# Shaping a minibinder against a Vibrio ankyrin repeat protein

The target is an ankyrin repeat domain-containing protein from Vibrio, and the sequence shown may be just one domain of it. Its site spans several helices and loops, with an acidic patch at one end, a middle rich in serine and asparagine, and a largely hydrophobic patch at the other end.

Target sequence: MKKVIAAIACSVLLLFSLRPTEDTLMECALGSEIKIFSATSCMSYFNLFGVSDDLNTHLNETYNLSSLLNSPTEYKFFFAEKLIDGGYNINEEVGSSGLPIHSAIINNDTQTLKWLLDRGANPSTVDSISNMNAYEFIEFMQHKNSTPEREEIRKILQDAYLS

Starting binder sequence: SEDEEEYLEIARKVKRRGGDSPEAREVLREAEEALEAYRRNPGARALYNVQMVRLKLVYFHALN

Predicted starting complex, target first:
Amino acid sequence: MKKVIAAIACSVLLLFSLRPTEDTLMECALGSEIKIFSATSCMSYFNLFGVSDDLNTHLNETYNLSSLLNSPTEYKFFFAEKLIDGGYNINEEVGSSGLPIHSAIINNDTQTLKWLLDRGANPSTVDSISNMNAYEFIEFMQHKNSTPEREEIRKILQDAYLS
Amino acid sequence: SEDEEEYLEIARKVKRRGGDSPEAREVLREAEEALEAYRRNPGARALYNVQMVRLKLVYFHALN
């Protein structure tokens, strides 16, 4: 019994030493080209081991959500959710890359736009690059070049305004 | 690659739209540096920097 308890304690201590680093988290969030982990393995790893409060704070001050959501990886929303759970303010800029909601608009990314709105992105927030809120920005974009994709973005934002 | 060609096409659009302006030259310099760093040492940090600058290029093109 005492040897089994000691073995369990050593195993628990070894598992805590495997907690994710910044590099591992970034490899998982962006790293389809690294090919060390499948998307499922990465998500299971972070669900099982978690991310320390200090690392969460560092990531939220260092990494721009706009750039992560612009990633081609299929699990970008999983890692963006981890940042938001860790305290990332979806309505504040990190660095010079603007707000995530403006990035979704400019990229005609209706999936990401809806995801952001569901997570509390505020279309009335003015970004520092355009000096417009999301409602003004889509009207500006439509004025420059009206497209069906931009009209779909406009309708999504109209629905958010009326709700 | 396909993603790299998209990145370079966006940069060409920025060069055509921005000309020799200091703002266009700076973002194009950042774009070249990020891509070269990624080519030398592919990894998540280098890819993040490429994605960050890609977004700057898209913004420049849209606003100008």

The 64-residue binder, our first lead, lays its third helix across this site. Every structure and outcome here is computed rather than measured, and reflects a model's judgment of the interface.

## Trial 1: Y38R

The binder's Tyr38, in helix 2, has no lasting contact with the target. What happens if it becomes arginine?

Prediction: The modelled interface deteriorates. Arg38 finds no partner either, while the binder's Arg45 and Tyr48 lose touch with target Glu22 and Met26, respectively. Any effect appears indirect.

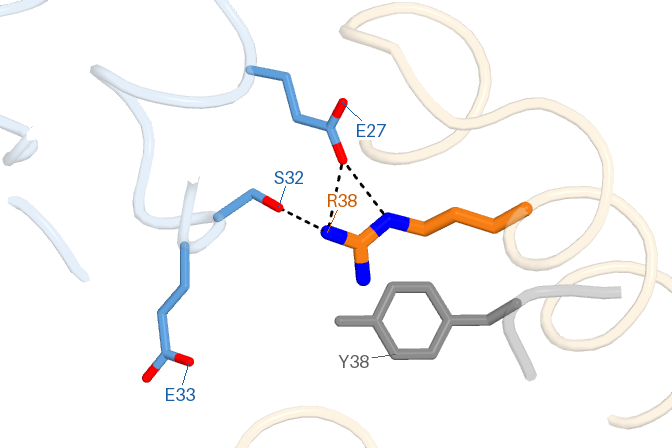
Y38R, with the old side chain in gray, the new one in orange, and target Glu27, Ser32 and Glu33 in blue. The close-ups each come from a single predicted structure, whose polar contacts are dashed; a bond that most other predictions lack is treated as absent in the text.

## Trial 2: Y38F

What if the same unengaged Tyr38 keeps its ring and sheds only its hydroxyl?

Prediction: This is a predicted loss. Phe38 stays off the target, and helix 3 gives up contacts with target Glu22 and Met26. The contacts do not explain why the hydroxyl matters.

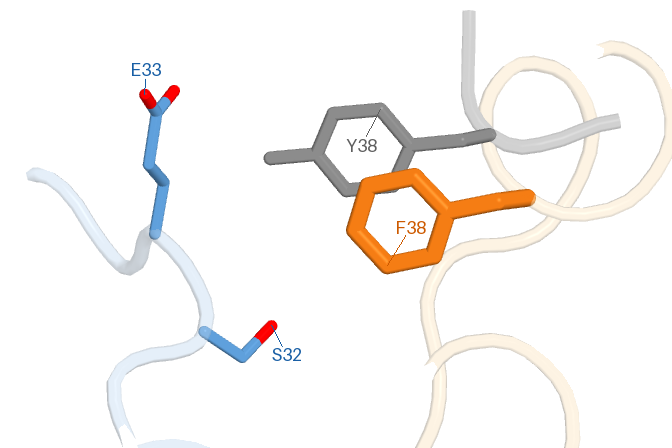
Y38F near target Ser32 and Glu33.

## Trial 3: S1M

Ser1, at the binder's loose N-terminus, touches nothing consistently on the target. Does a longer, hydrophobic methionine make a difference?

Prediction: The modelled interface improves, and S1M enters the current lead. Met1 has no stable partner either, so the gain lacks an evident structural cause.

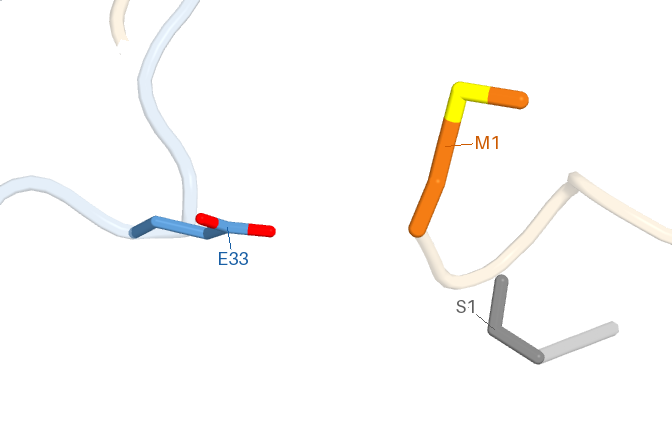
S1M near target Glu33, with the old binder overlaid on the new pose.

## Trial 4: L55Y

Midway along helix 3, Leu55 rests against target Ser66 and Ser103. How does tyrosine fare beside these small polar residues?

Prediction: It is predicted to be severely damaging. Tyr55 keeps both neighbors and hydrogen-bonds to the backbone of target Ser97, but polar links to target Asp23, Asn70 and Asn107 are lost. The larger ring may disturb how the helix sits.

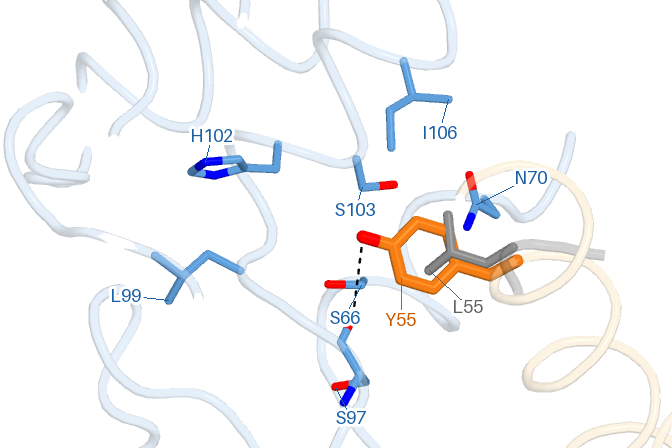
L55Y among target Ser66, Ser97 and Ser103.

## Trial 5: A44S+Q51L+L55Y

In helix 3, Ala44 contacts target Met26 and Glu27, Gln51 hydrogen-bonds to target Asn70, and Leu55 meets target Ser66 and Ser103. What follows from changing all three?

Prediction: The design is less likely to bind, by the model. Ser44 loses the backbone bond to target Glu27, Leu51 lies against target Asn70 and Ser71, and Tyr55 again reaches target Ser97. The tyrosine is a plausible culprit, though the loss is smaller than with L55Y alone.

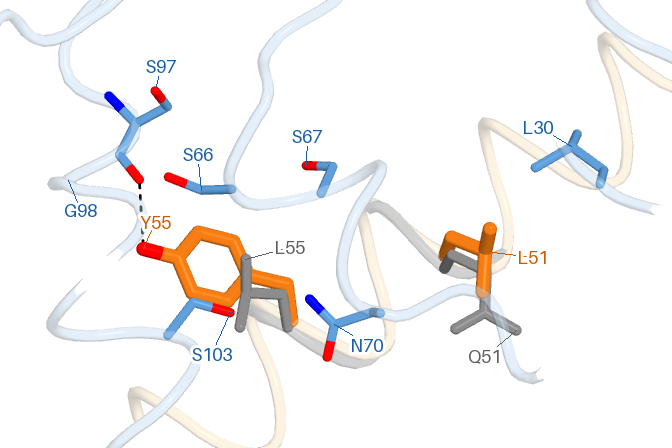
Q51L+L55Y with target Ser66, Asn70, Ser97 and Ser103.

## Trial 6: Y48A+R54I+V58M

Along helix 3, Tyr48 touches target Met26, Tyr63 and Ser67 and hydrogen-bonds to Asn64. The binder's Arg54 bonds to target Asn70 and Asn107, and its Val58 meets target Ile106. How does an entirely nonpolar trio compare?

Prediction: A predicted loss follows. Ala48 retains only target Tyr63, Ile54 disengages, and Met58 merely grazes target Ile106 and Asn107. The missing hydrogen bonds probably matter, but the blame cannot be divided.

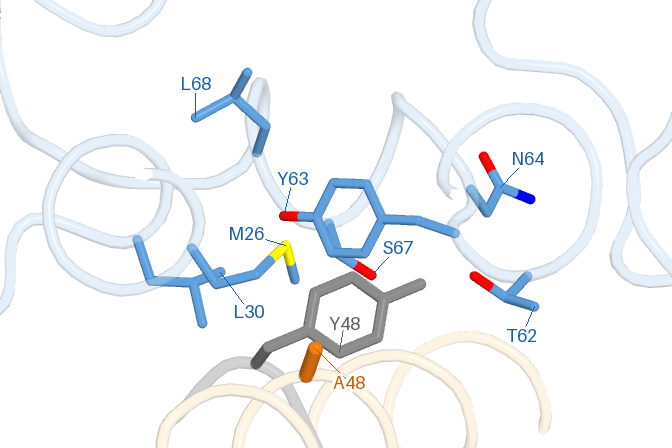
Y48A with target Met26, Tyr63, Asn64 and Ser67.

## Trial 7: A44S+L55Y

Suppose the binder keeps Gln51 but changes Ala44, beside target Met26 and Glu27, and Leu55, beside target Ser66 and Ser103. Where does that leave it?

Prediction: The modelled interface deteriorates. Ser44 holds only target Met26, while Tyr55 keeps both serines. The loss is milder than in trial 4, so Ser44 seems to cushion the tyrosine, without matching the current lead.

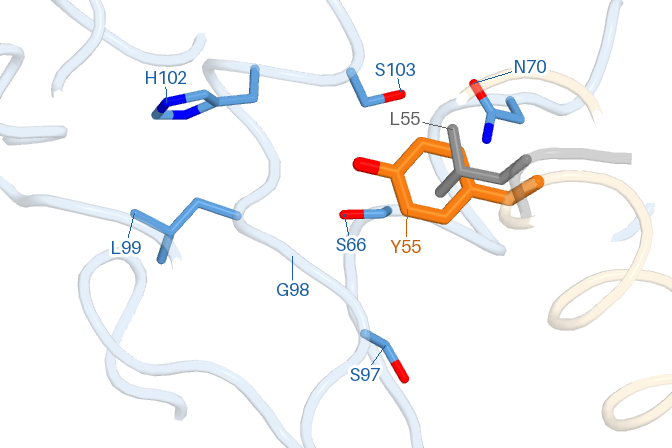
L55Y beside target Ser66, His102 and Ser103.

## Trial 8: Y59Q

Late in helix 3, Tyr59 leans on target Ile106 and Ile129 and hydrogen-bonds to Asp127. What does glutamine do in its place?

Prediction: Binding becomes far less likely, by the model, which cannot place the binder with confidence. Losing the ring may remove support this lead needs, but there are no reliable new contacts to interpret.

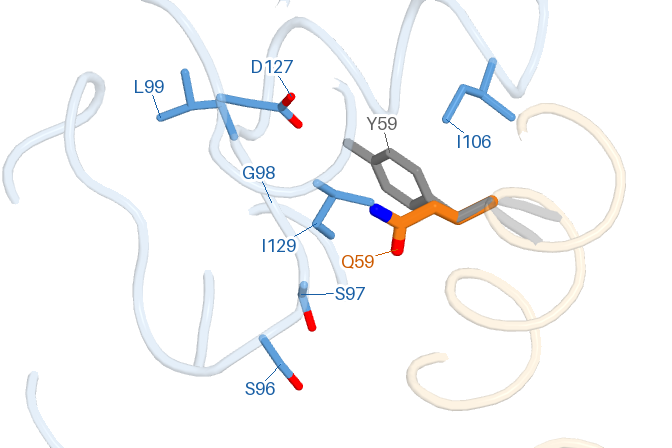
Y59Q overlaid on the earlier design's pose, near target Ile106, Asp127 and Ile129.

## Trial 9: L35M+Q51L+V58L

Leu35 in helix 2 has no regular target partner. In helix 3, Gln51 bonds to target Asn70 and Val58 touches target Ile106. What comes of a methionine and two leucines?

Prediction: The combination is predicted to be advantageous and becomes the current lead. Met35 remains unengaged, Leu51 covers target Asn70 and Ser71, and Leu58 keeps target Ile106. The binder's Tyr38 now hydrogen-bonds to target Glu27 and Ser32. Better seating may be the reason, though no single substitution can claim it.

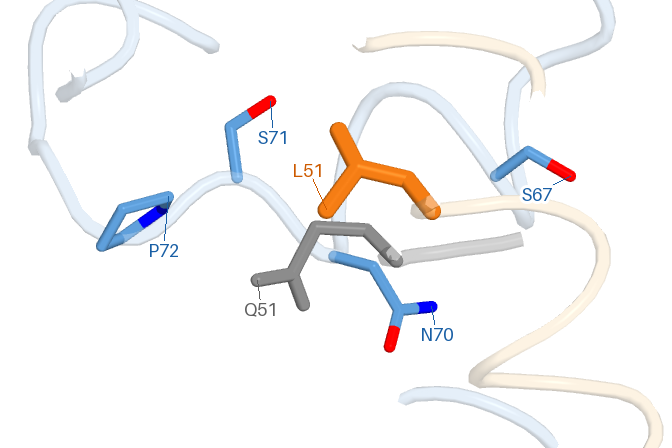
Q51L with target Asn70, Ser71 and Pro72.

## Trial 10: M52R+Y59Q

Met52 in helix 3 only brushes target Ser67 and Ser97, while Tyr59 contacts target Gly98, Ile106, Asp127 and Ile129. What if both become more polar?

Prediction: The pair brings a predicted gain and is carried forward. Arg52 settles against target Ser67, and Gln59 bonds to the backbone of target Ser97 while touching Ile129. Arginine may suit this polar stretch and offset the missing ring. However, the lead has also changed since trial 8, so the reversal cannot be credited to Arg52 alone.

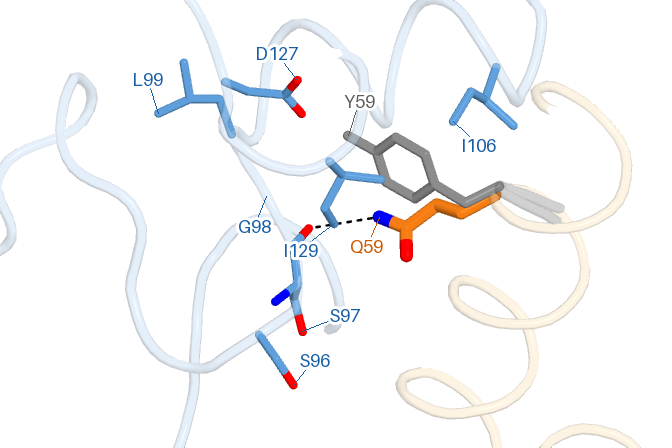
Y59Q with target Ser97, Asp127 and Ile129.

## Trial 11: E2F

Glu2, in the binder's N-terminal loop, makes no persistent target contact. Does trading its charge for an aromatic ring matter?

Prediction: The modelled interface improves, and E2F joins the current lead. Phe2 forms a backbone-to-backbone hydrogen bond with target Gly31, and Met1 now lies along target Gly31, Ser32 and Glu33. Since the bond uses no side chain, the benefit may come from repositioning the terminus or removing a negative charge near an acidic surface.

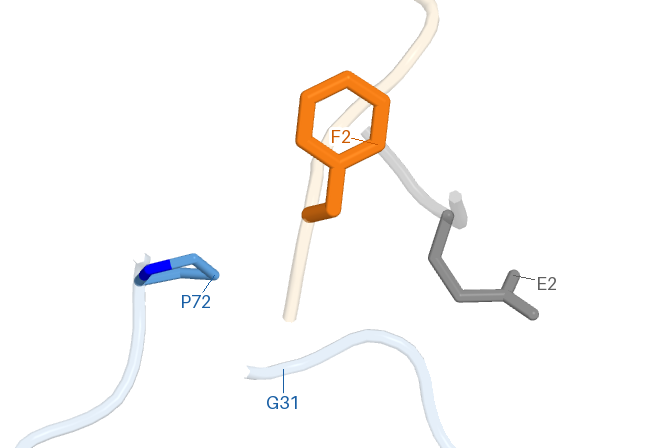
E2F near target Gly31 and Pro72, with the old binder overlaid on the new pose.

## Trial 12: Y38W+R54K

The binder's Tyr38 hydrogen-bonds to target Glu27 and Ser32, and its Arg54 to target Asn70 and Asn107. How do another aromatic and another basic residue compare?

Prediction: Together they are predicted to be damaging. Trp38 touches target Ser32 without bonding, and Lys54 scarcely reaches target Asn70. The tyrosine hydroxyl and arginine's branched tip probably provide hydrogen-bond geometry that these relatives lack.

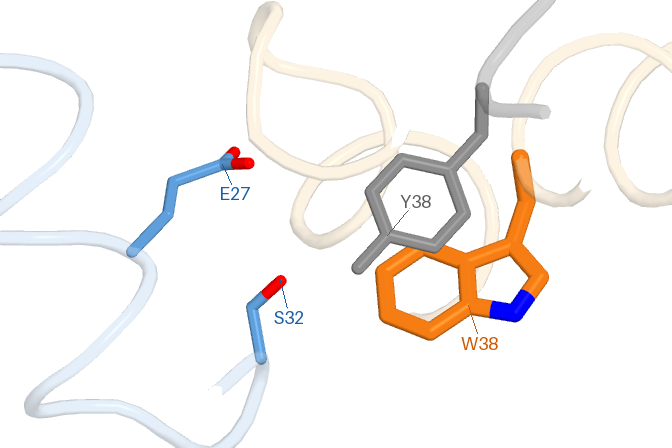
Y38W beside target Glu27 and Ser32.

## Trial 13: F2L+L58F+L63F

The binder's Phe2 bonds to target Gly31, Leu58 meets target Ile106, and Leu63, ending helix 3, contacts target Ile129, Ser130 and Phe140. What does swapping leucine and phenylalanine at these positions do?

Prediction: The modelled interface deteriorates sharply. Phe58 keeps target Ile106 and Phe63 adds target Phe137, but Leu2 loses the backbone bond and Tyr38 releases target Glu27. Extra bulk at one end may unseat the other, or F2L may be responsible.

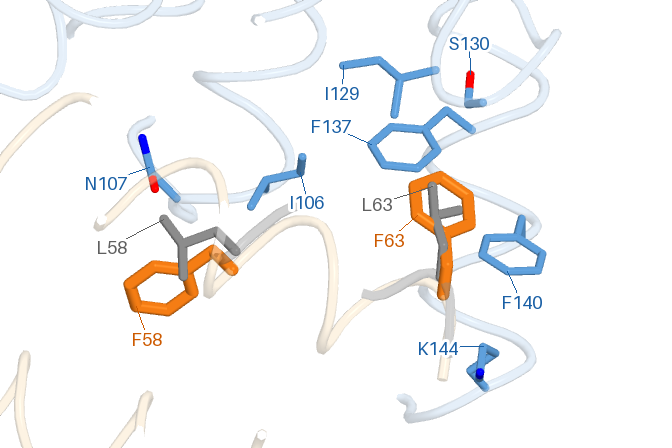
L58F+L63F with target Ile106, Ile129, Phe137 and Phe140.

## Trial 14: Y48F

The binder's Tyr48 sits against target Tyr63 and Ser67 and hydrogen-bonds to Thr62 and Asn64. What happens without its hydroxyl?

Prediction: By the model, the design is less likely to bind. Phe48 gains packing with target Leu30 and Leu68 but forms no hydrogen bonds, and the binder's Met1 loses its contacts. Added hydrophobic contact apparently cannot replace the polar anchor.

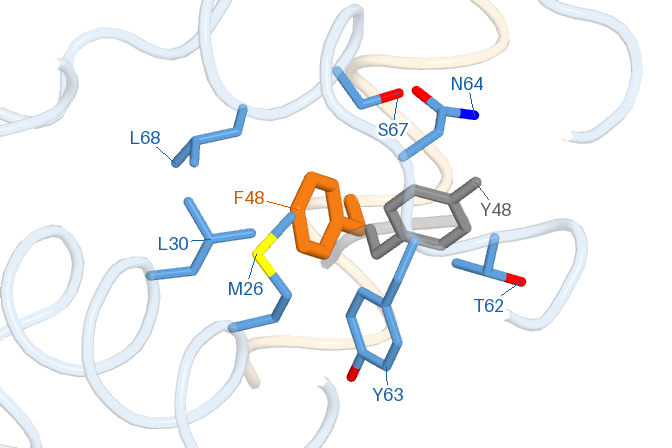
Y48F among target Leu30, Thr62, Tyr63, Asn64 and Leu68.

## Trial 15: M1D

The binder's Met1 runs along target Gly31, Ser32 and Glu33. How does a short, charged aspartate fare there?

Prediction: The result is a predicted loss. Asp1 only skims target Pro72, and Phe2 loses its bond to target Gly31. Repulsion from target Glu33, along with lost methionine packing, may dislodge the terminus.

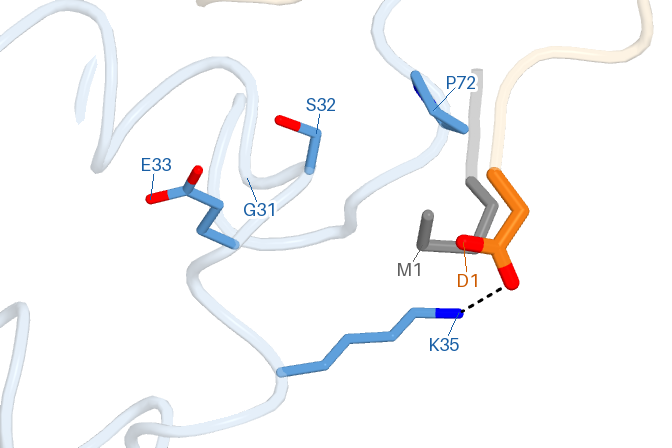
M1D with target Gly31, Ser32, Glu33 and Pro72.

## Trial 16: A62G

Near the end of helix 3, Ala62 touches target Met141 and bonds through its backbone to target Lys144. What is the effect of removing its methyl group?

Prediction: The predicted loss is large. Gly62 has no stable contact, the pose shifts, and even the binder's N-terminus loses contacts. Glycine probably both removes packing and loosens the helix.

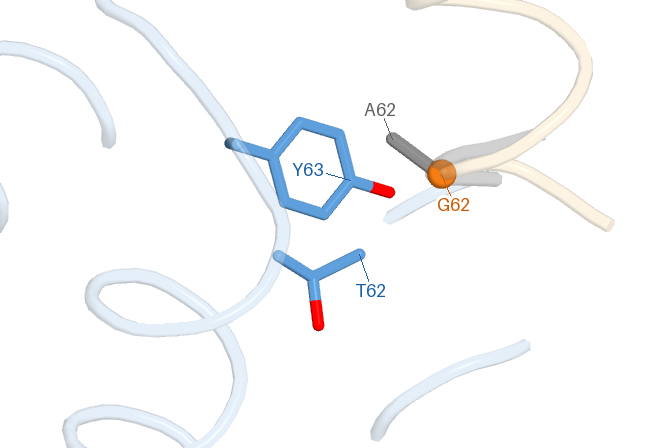
A62G with target Thr62 and Tyr63, the old binder overlaid on the new pose.

## Trial 17: M1Y+F2L+Y48M

The binder's Met1 and Phe2 hold the target loop around Gly31, while its Tyr48 bonds to target Thr62 and Asn64. What if all three change?

Prediction: This design is much less likely to bind, by the model. Tyr1 bonds to the backbone of target Leu30, but Leu2 disengages. Met48 touches target Tyr63, Ser67 and Leu68 without hydrogen bonds. That probably contributes, as in trial 14, though the effects cannot be separated.

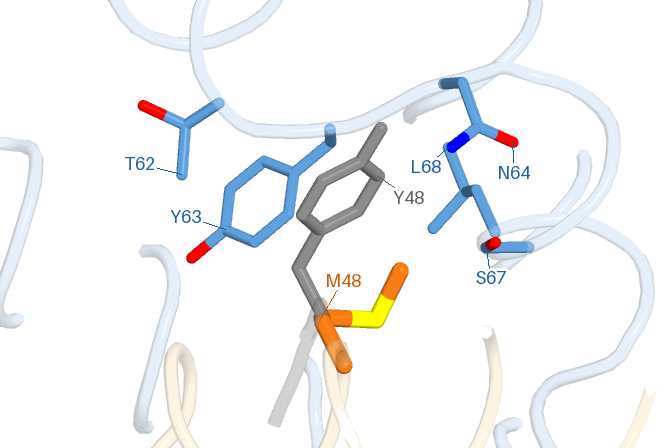
Y48M with target Tyr63, Asn64, Ser67 and Leu68.

## Trial 18: A44L

At the start of helix 3, Ala44 contacts target Asp23, Met26 and Glu27, and its backbone bonds to target Asp23 and Tyr63. What does a larger hydrophobic side chain bring?

Prediction: It is predicted to be highly damaging. Leu44 touches these same residues but loses the backbone bonds, and neighboring Arg45 loses its own to target Asp23. The bulk likely holds the helix tip too far out.

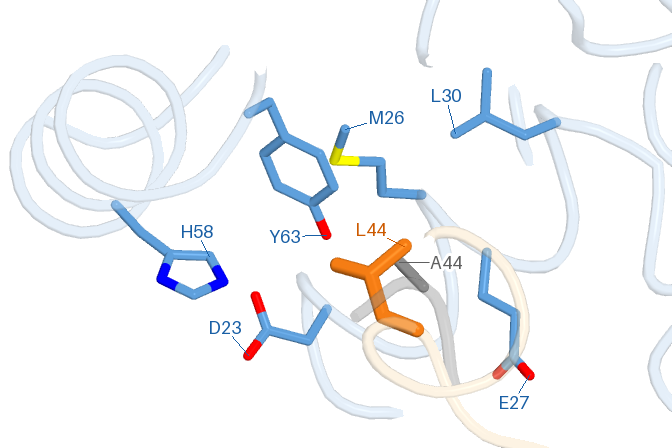
A44L among target Asp23, Met26, Glu27 and Tyr63.

## Trial 19: Y48Q

The binder's Tyr48 combines packing against target Tyr63 and Ser67 with bonds to Thr62 and Asn64. How does glutamine, a flexible hydrogen-bonding residue, compare?

Prediction: The modelled interface deteriorates greatly. Gln48 still touches target Tyr63 but redirects its bonds to Ser67 and the Leu68 backbone. Polarity alone seems insufficient without a rigid ring to position it.

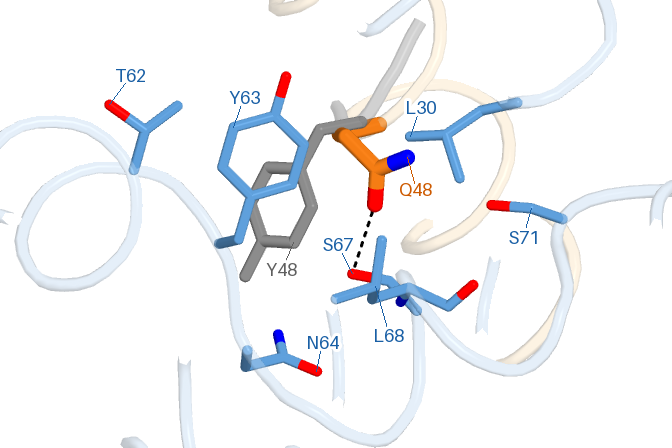
Y48Q with target Tyr63, Asn64, Ser67 and Leu68.

## What this target wants from a binder

The best design is the lead from trial 11, carrying S1M+E2F+L35M+Q51L+M52R+V58L+Y59Q. Its interface is modelled with confidence, and it is predicted to be far more likely to bind than the start.

Final binder sequence: MFDEEEYLEIARKVKRRGGDSPEAREVLREAEEAMEAYRRNPGARALYNVLRVRLKLLQFHALN

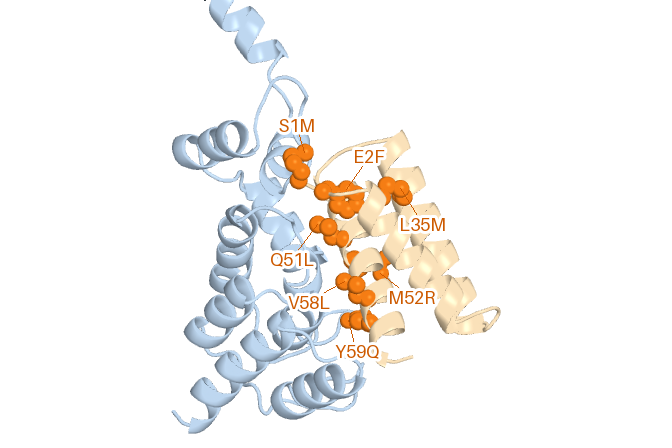
The final complex, with the target in pale blue, the binder in pale orange, and side chains that differ from the start as orange spheres.

The predictions favor a closely seated helix 3, with alanine at binder positions 44 and 62. Ala44 appears to let the backbone approach the target's acidic patch, while Ala62 supplies a methyl group to target Met141. Across the polar middle, they favor Tyr48 and Arg54 for hydrogen bonds and leucines at 51 and 55 for packing. The binder's Leu58 and Leu63 cover the hydrophobic end, and its Arg52 and Gln59 are supported only as a pair. The evidence at 51, 54, 58 and 63 likewise comes from combined substitutions.

Beyond that helix, the predictions favor Tyr38, whose hydroxyl can reach target Glu27 and Ser32, and hydrophobic Met1 and Phe2 beside the target's Gly31 loop. They argue against acidic residues at the binder's N-terminus, extra bulk at 44 or 55, glycine at 62, and every replacement tried for Tyr38 or Tyr48.